The target is a caspase family p20 domain-containing protein from Euarchontoglires, possibly a single domain of it. The binder is a small protein of 94 residues.

Target sequence: IKSLEPKIIHGSKSVDSGISLDDSYKMDYPEMGLCIIINNKNFHKSTRMTSRSGTDVDAANLRETFINLKYEVRNKNDLTREEIVELMRNVSGEDHSKRRSFVCVLLSHSEEGISFGTNGPVDLKKITRIPRGSLPYPLQLFHQMLSLQ

Starting binder sequence: MEFKFLGLKIEDGKLKLLFEDEKGRYVEVIISKKDEDEDEDEDDEALKVVNHALVDKKGKLSKNSPGIEIKAKSYTEAFKLVNENKPKVVELSN

Here is the predicted structure of the unmutated complex.
């Protein structure tokens, strides 16, 4: 197992966007927003997908991280592709007028543009489009696949 | 030193996190995918995390503010590394 080695680099090229940091990061909204963590560990036999060992630890670490970043964190376990879609639909119906951002972390098996509910594949674009129309800002979706080592 | 998290955004395909230190200085952390030109066995290290020191209120980097680059295998690991290493201000002598 290789350890990570940080490198010290000189700062990157400066960028003047013309937009203040306050506006760019939506700092006038009082709440950071929601962080939804979907932790899919156990998959239906018909998928022939193995259990994702280590994902409970990752979900717990992410929960602690986003709580420390002042997000309202909600953890969900072992959701089917239909349940993932329904969750996004329900979240889109909430009042987001006080929230700076919305983060969704989906911990599952995945391929380019596709992640897996416990019962089969789901297109990531479908998941991200459901809440996009109801938020004052873009959805921040983080997709991750664990390496089994 | 305590760092206050101010927010996150995605800009130009990169995930950016903004922090403020106790002296009111801003630090921006940028998480992005590694350059895909290399075909080595580095697919496991698909992300890089760059801890940019000092930005002003317009988001412009100080010319003398070096960054620290860390490799990560995933966004989960990247957030863990950010939390464990906390943003740092690195100042260069003239």

Every structure and every outcome described here is a model's prediction; none has been measured in a laboratory.

The starting design lays a sheet and a helix against the target. In its first strand, Phe5 sits on the target's Met32, Leu69 and Tyr71, while Leu8 covers the target's Tyr71 and Val103. Lys9 hydrogen-bonds to the target's Ser24. On strand 2, Leu18 rests on the target's Leu21, Tyr25 and Met27, and on strand 3, Glu28 hydrogen-bonds to the target's Tyr25. Strand 5 pairs with the target through backbone hydrogen bonds from Gly67 and Glu69. The helix sets Phe79 among the target's Leu62, Thr65, Phe66 and Phe142. This design is the first running best, and every mutation below is in the binder.

What does swapping one greasy side chain for another do in the p.Leu8Ile + p.Val50Ile mutant? Leu8, on strand 1, covers the target's Tyr71 and Val103; Val50, on strand 4, only grazes the target's Ile9. The modelled interface is essentially unchanged, and the running best stays. Ile8 makes only light contact around the target's Tyr25, Tyr71, Ser101 and Gln140, while Ile50 now rests on Ile9. A plausible reading is that the added contact offsets the loosened one, since all these side chains are nonpolar.

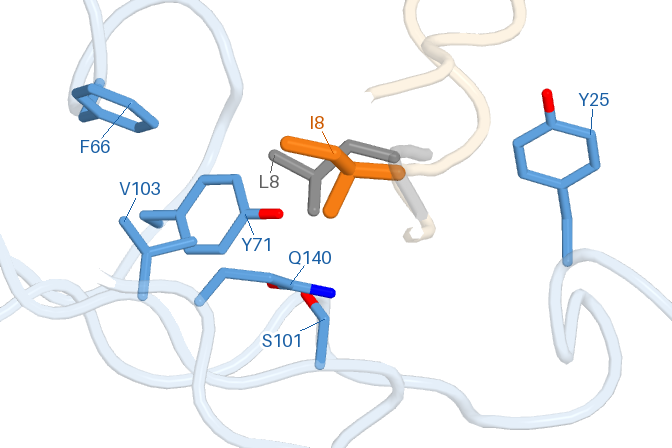
Binder mutation p.Leu8Ile, with the old side chain in gray, the new one in orange and target residues including Tyr71 and Val103 in blue. In every panel, a dashed line is a polar contact in that particular model; the text goes by what most predictions agree on, which may be fewer bonds.

How does the interface respond to a reversed charge in p.Lys9Glu + p.Tyr75Phe? Lys9, on strand 1, hydrogen-bonds to the target's Ser24 and lies on its Tyr25. Tyr75, at the start of the helix, lightly meets the target's His143 and Gln144. The predicted effect is negative, so the running best is kept. Glu9 lies on the target's Ile19 instead, Phe75 reaches Leu62 and Leu146, and the binder shifts, losing the Glu28 bond to Tyr25. The lost Lys9 bond probably contributes, though the two mutations are not separated.

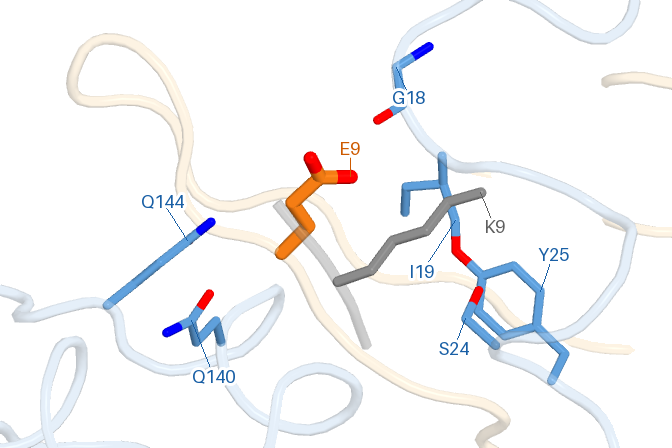
Binder mutation p.Lys9Glu beside the target's Ile19, Ser24 and Tyr25.

What do two tryptophans do in p.Lys16Trp + p.Ile70Trp? Lys16, on strand 2, just grazes the target's Tyr25, and Ile70, on strand 5, rests on the target's Pro6. The modelled interface improves, and this mutant becomes the running best. Trp16 now covers the target's Val15 and Tyr25, while Trp70 stays on Pro6. Broad aromatic surface probably suits these neighbors, but the pair is tested together and neither earns the credit alone.

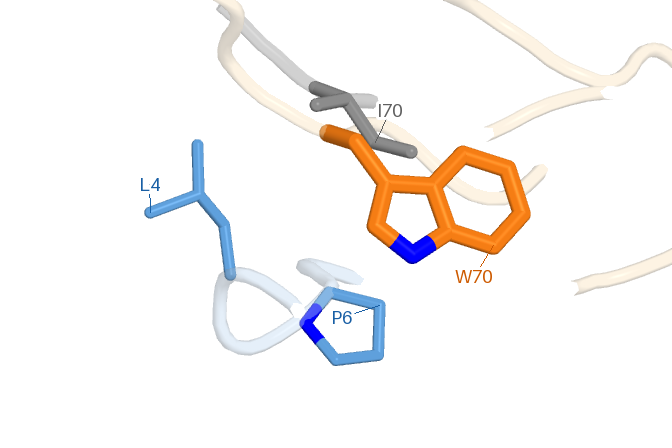
Binder mutation p.Ile70Trp next to the target's Leu4 and Pro6.

Does a longer, more flexible side chain matter in p.Leu8Met + p.Lys14Leu? Leu8 still covers the target's Tyr71 and Val103; Lys14, on strand 2, has no lasting contact with the target. The predicted effect is neutral, and the running best does not change. Met8 keeps both of Leu8's contacts and Leu14 finds none, which fits the result: one nonpolar side chain stands in for another.

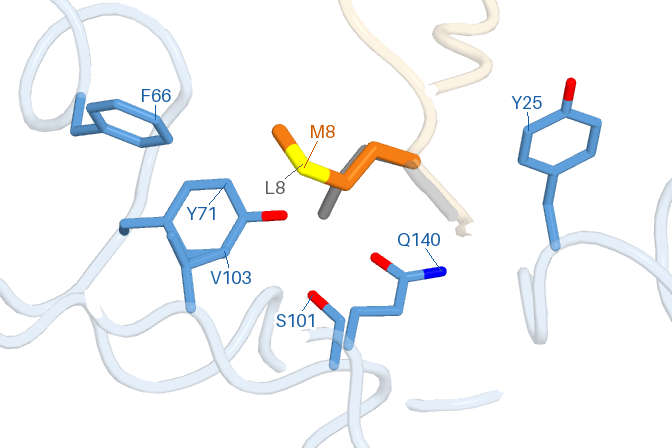
Binder mutation p.Leu8Met near the target's Tyr71, Ser101 and Val103.

What follows from p.Leu6Ile + p.Lys71Leu? Leu6, on strand 1, lies on the target's Met27, and its backbone hydrogen-bonds to the target's Arg100. Lys71, on strand 5, lightly meets the target's Leu4. The modelled interface deteriorates severely, and the running best remains. The model no longer places the binder with any assurance, so there are no new contacts to interpret, and the cause stays open between the two mutations.

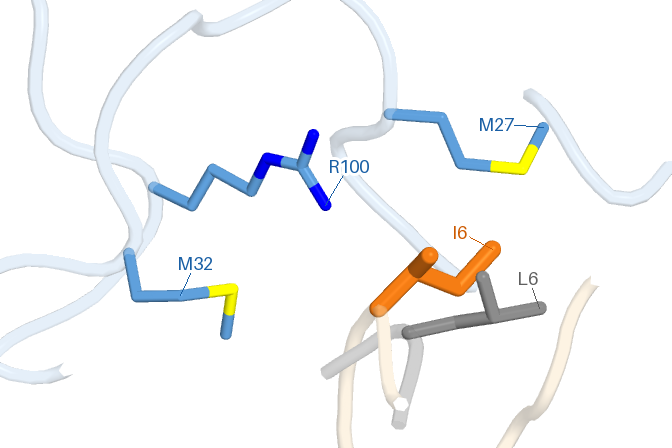
Binder mutation p.Leu6Ile with the target's Met27, Met32 and Arg100.

What happens when two charges go in p.Glu28Gln + p.Lys57Leu? Glu28, on strand 3, hydrogen-bonds to the target's Tyr25 and lies against it. Lys57, in a loop, is bonded to the target's Leu21 backbone to backbone. The predicted effect is strongly negative, leaving the running best in place. Again the binder has no dependable placement. Gln28 is polar but lacks the negative charge, which may matter; the missing contacts cannot settle it.

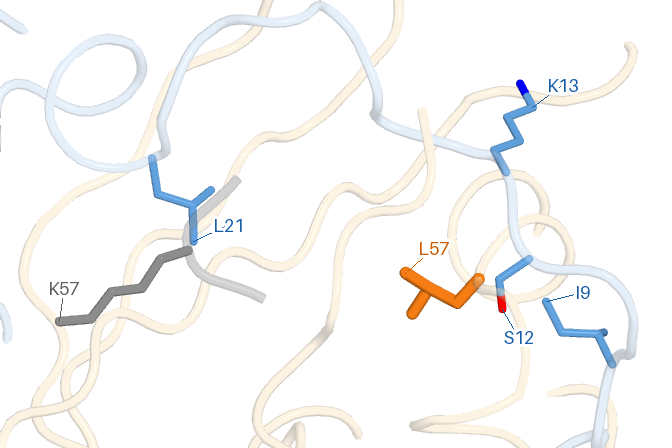
Binder mutation p.Lys57Leu, laid onto the earlier design's pose, near the target's Lys13 and Leu21.

How does the design take p.Leu61Phe + p.Phe79Glu? Leu61, in a loop, rests on the target's Lys13, and Phe79, on the helix, fits among the target's Leu62, Thr65 and Phe66. The modelled interface deteriorates drastically, and the running best holds. No reliable placement emerges. A likely contributor is the charged Glu79, which is poorly matched to a largely nonpolar patch, though Phe61 changes at the same time.

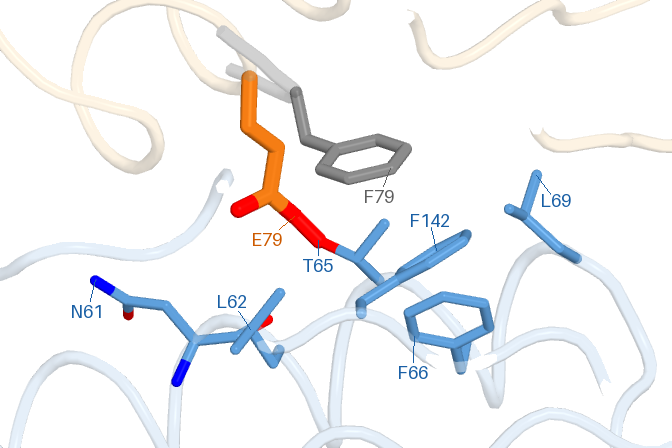
Binder mutation p.Phe79Glu facing the target's Leu62, Thr65 and Phe66.

Can a charge replace a greasy contact in p.Leu8Glu + p.Leu61Lys? Leu8 covers the target's Tyr71 and Val103, and Leu61 rests on the target's Lys13. The predicted effect is strongly negative, and the running best stands. Glu8 does form a salt bridge with the target's Arg100, while Lys61 only grazes Lys13. The new charge pair may not repay the lost nonpolar packing, and a lysine beside a lysine is unlikely to help; the two effects cannot be divided.

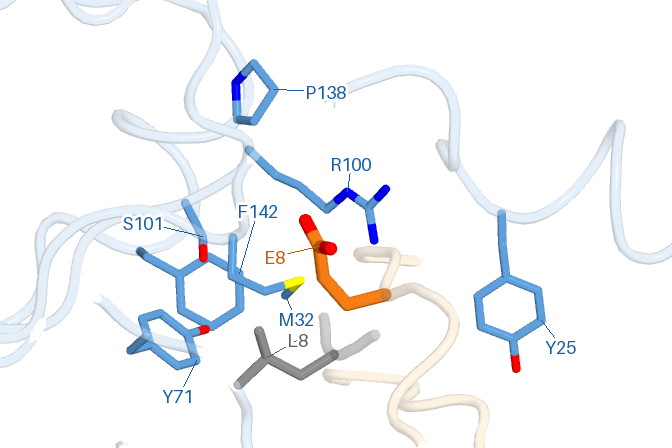
Binder mutation p.Leu8Glu with the target's Tyr71 and Arg100.

What does p.Leu18His + p.Glu28Tyr do around the target's Tyr25? Leu18, on strand 2, covers the target's Leu21, Tyr25 and Met27, and Glu28 hydrogen-bonds to Tyr25. The modelled interface deteriorates, so the running best is retained. His18 hydrogen-bonds to Tyr25 but gives up Leu21 and Met27, and Tyr28 merely grazes Ser17. The binder also shifts and loses the Lys9 bond to Ser24. One polar contact probably fails to cover these losses.

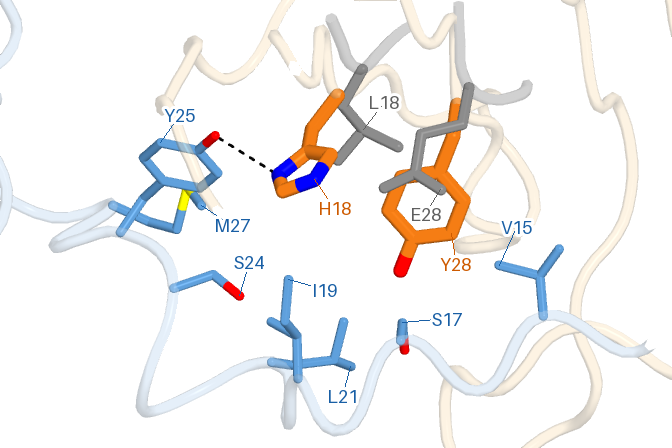
Binder mutations p.Leu18His and p.Glu28Tyr around the target's Leu21, Tyr25 and Met27.

How does a positive charge fare in p.Phe5Arg + p.Tyr75Trp? Phe5, on strand 1, sits on the target's Met32, Leu69 and Tyr71; Tyr75 has no lasting contact in the running best. The predicted effect is negative, and the running best is unchanged. Arg5 finds no steady partner, whereas Trp75 lands on the target's Phe142. The likely cost is the nonpolar and aromatic packing that Phe5 supplied.

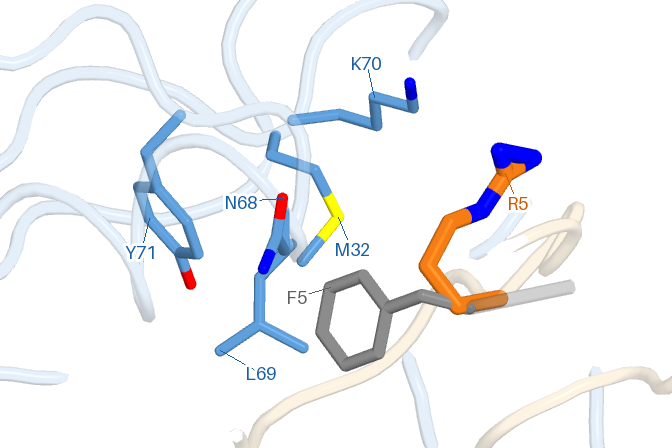
Binder mutation p.Phe5Arg near the target's Met32, Leu69 and Tyr71.

What if the lysine becomes greasy, in p.Lys9Leu + p.Glu45Gln? Lys9 hydrogen-bonds to the target's Ser24 and lies on Tyr25, while Glu45, in an acidic loop, touches nothing steadily. The modelled interface deteriorates sharply, and the running best survives. Leu9 turns up on the target's Ile19, Gln45 still has no partner, and the shifted binder loses the Glu28 bond to Tyr25. Leucine cannot replace the hydrogen bond to Ser24, which probably hurts.

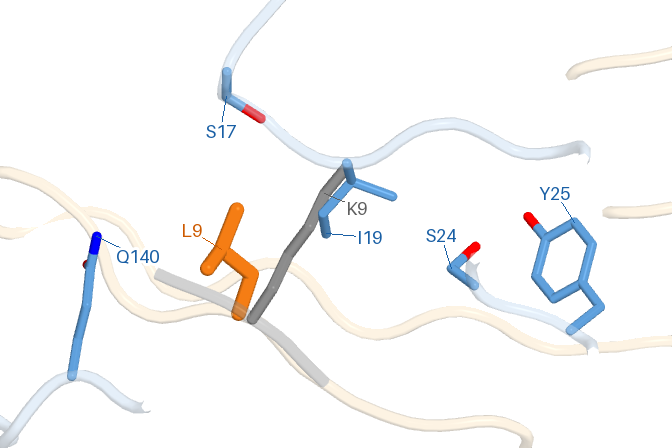
Binder mutation p.Lys9Leu with the target's Ile19, Ser24 and Tyr25.

What does p.Ile10Phe + p.Trp70Leu change at the two edges? Ile10, at the end of strand 1, has no steady contact in the running best, and Trp70 rests on the target's Pro6. The predicted effect is close to nil, and the running best stays put. Phe10 reaches the target's Gln140, and Leu70 moves to Leu4 as the binder shifts. New contact at one edge may offset the change at the other.

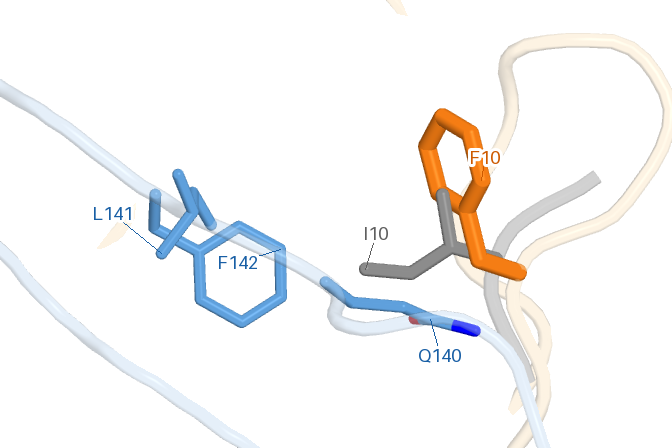
Binder mutation p.Ile10Phe beside the target's Gln140, Leu141 and Phe142.

What does p.Asn51Arg + p.His52Phe bring to strand 4? Asn51 has no steady contact, and His52 lightly meets the target's Ser12 and Lys13. The modelled interface improves, and this mutant becomes the running best. Yet Arg51 only grazes the target's Ile9, and Phe52 has no lasting contact. The contacts do not explain the gain.

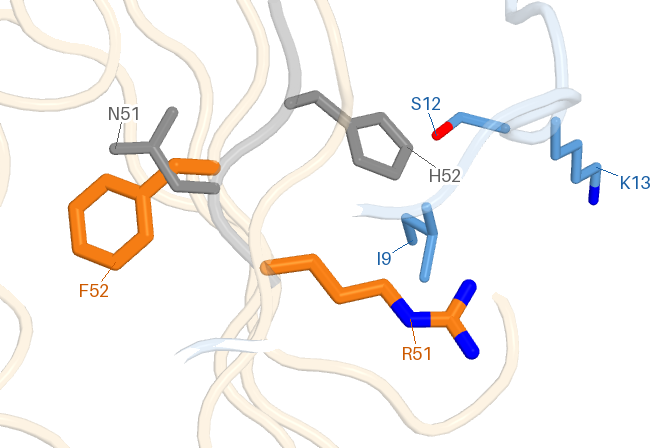
Binder mutations p.Asn51Arg and p.His52Phe near the target's Ile9, Ser12 and Lys13.

How does the site receive two tyrosines, p.Lys9Tyr + p.Gly59Tyr? Lys9 again holds the target's Ser24 and Tyr25, and Gly59, in a loop, grazes the target's Val15 and Leu21. The predicted effect is strongly negative; the running best carries on. Tyr9 sits on Ser17 and Ile19, Tyr59 sits on Leu21, and the binder shifts, with Trp16 leaving Tyr25. Losing the Lys9 bond to Ser24 is a probable factor, with Tyr59 as a possible second.

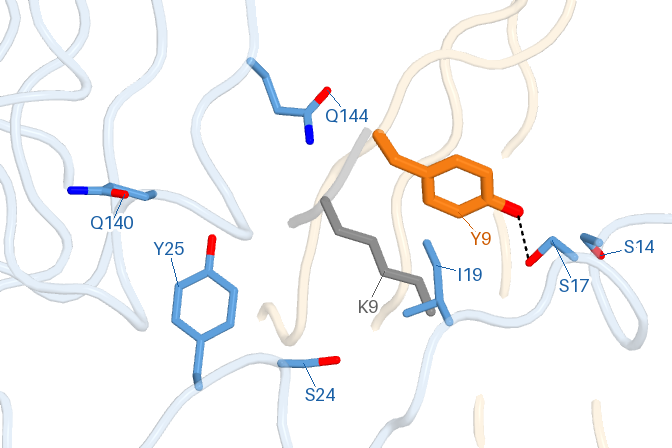
Binder mutation p.Lys9Tyr around the target's Ser17, Ile19 and Ser24.

What does more aromatic surface do in p.Ala53Phe + p.Tyr75Phe? Ala53, on strand 4, has no steady contact, and Tyr75 lies on the target's Phe142 and Gln144. The modelled interface improves, and this mutant takes over as the running best. Phe53 covers the target's Ile9 and Lys13, and Phe75 keeps Phe142. The binder shifts, and Glu28 gains a salt bridge with Lys13. Phe53 probably helps by reaching where alanine is too small, although the two mutations are not isolated.

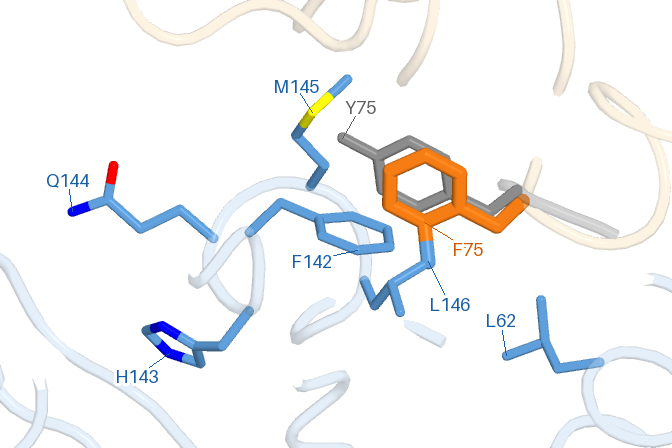
Binder mutation p.Tyr75Phe near the target's Phe142 and Gln144.

Does reshaping nonpolar side chains matter in p.Ile10Val + p.Leu61Phe? Ile10 now lies on the target's Gln140 and Phe142, and Leu61 on Ser12 and Lys13. The modelled interface barely changes, and the running best is kept. Val10 moves to Leu139, and Phe61 holds Lys13 and adds Gly11, but Phe53 lets go of Lys13 and Phe75 of Phe142. These gains and losses seem to balance.

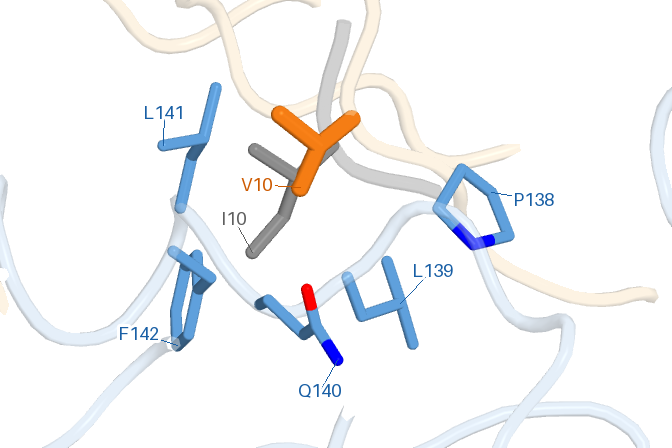
Binder mutation p.Ile10Val with the target's Leu139, Gln140 and Phe142.

What becomes of the salt bridge in p.Glu28Ile + p.Lys60Tyr? Glu28 pairs with the target's Lys13 and hydrogen-bonds to Tyr25; Lys60, in a loop, has no steady contact. The predicted effect is negative, and the running best is not replaced. Ile28 only grazes Tyr25, Tyr60 settles on Gly18, and Trp16 leaves both Lys13 and Tyr25. Isoleucine has no charge to offer Lys13, a likely part of the loss.

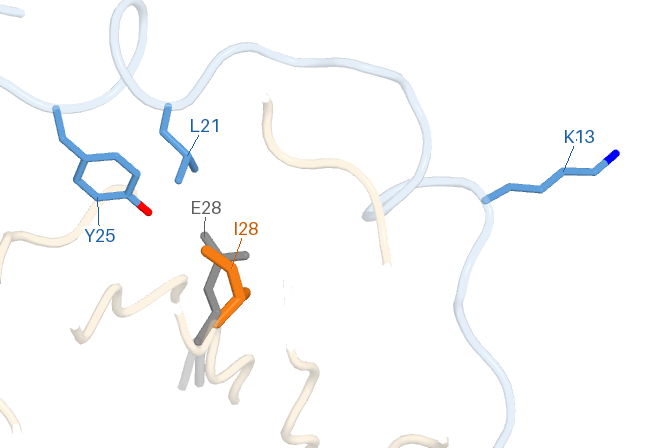
Binder mutation p.Glu28Ile beside the target's Lys13, Leu21 and Tyr25.

The overall best is therefore the mutant that brought in Phe53 and Phe75. It also carries Trp16, Arg51, Phe52 and Trp70, and its predicted improvement over the starting design is large.

Final binder sequence: MEFKFLGLKIEDGKLWLLFEDEKGRYVEVIISKKDEDEDEDEDDEALKVVRFFLVDKKGKLSKNSPGIEWKAKSFTEAFKLVNENKPKVVELSN

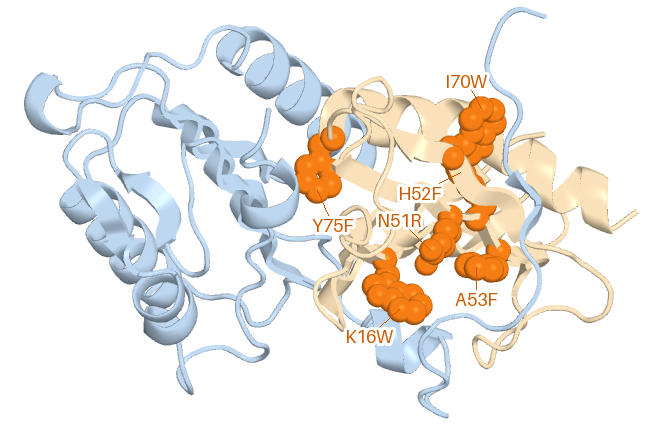
The whole final complex, with the target in pale blue, the binder in pale orange and the side chains that differ from the start as orange spheres.

What does this target want from a binder? The predictions favor nonpolar side chains at positions 5, 8, 18 and 79, facing the target's greasy patches. Position 8 accepts leucine, isoleucine or methionine, but the mutant with glutamate there fares badly. Arginine at 5, histidine at 18 and glutamate at 79 also appear only in mutants that lose ground. Position 10 tolerates isoleucine, phenylalanine or valine.

Polar groups matter in particular places. Lysine at 9 is favored for the target's Ser24: glutamate, leucine and tyrosine all lose that bond, each in a mutant that deteriorates. Glutamate at 28 suits the target's Tyr25 and Lys13, and no mutant replacing it holds its ground. Leucine at 6 is best left alone, with the caution that its only test also altered position 71.

Aromatic side chains at 16 and 53 look useful over the target's Tyr25, Ile9 and Lys13, though each arrived with a partner. Tryptophan at 70 seems less essential, since leucine there, alongside Phe10, costs little. Phenylalanine at 61 is tolerated beside Val10, and phenylalanine at 75 appears in both a losing and a winning mutant, so its own value is unclear. The benefit linked to Arg51 and Phe52 remains unexplained. Above all, the predictions advise against placing charge in the greasy patches or giving up the polar contacts of Lys9 and Glu28.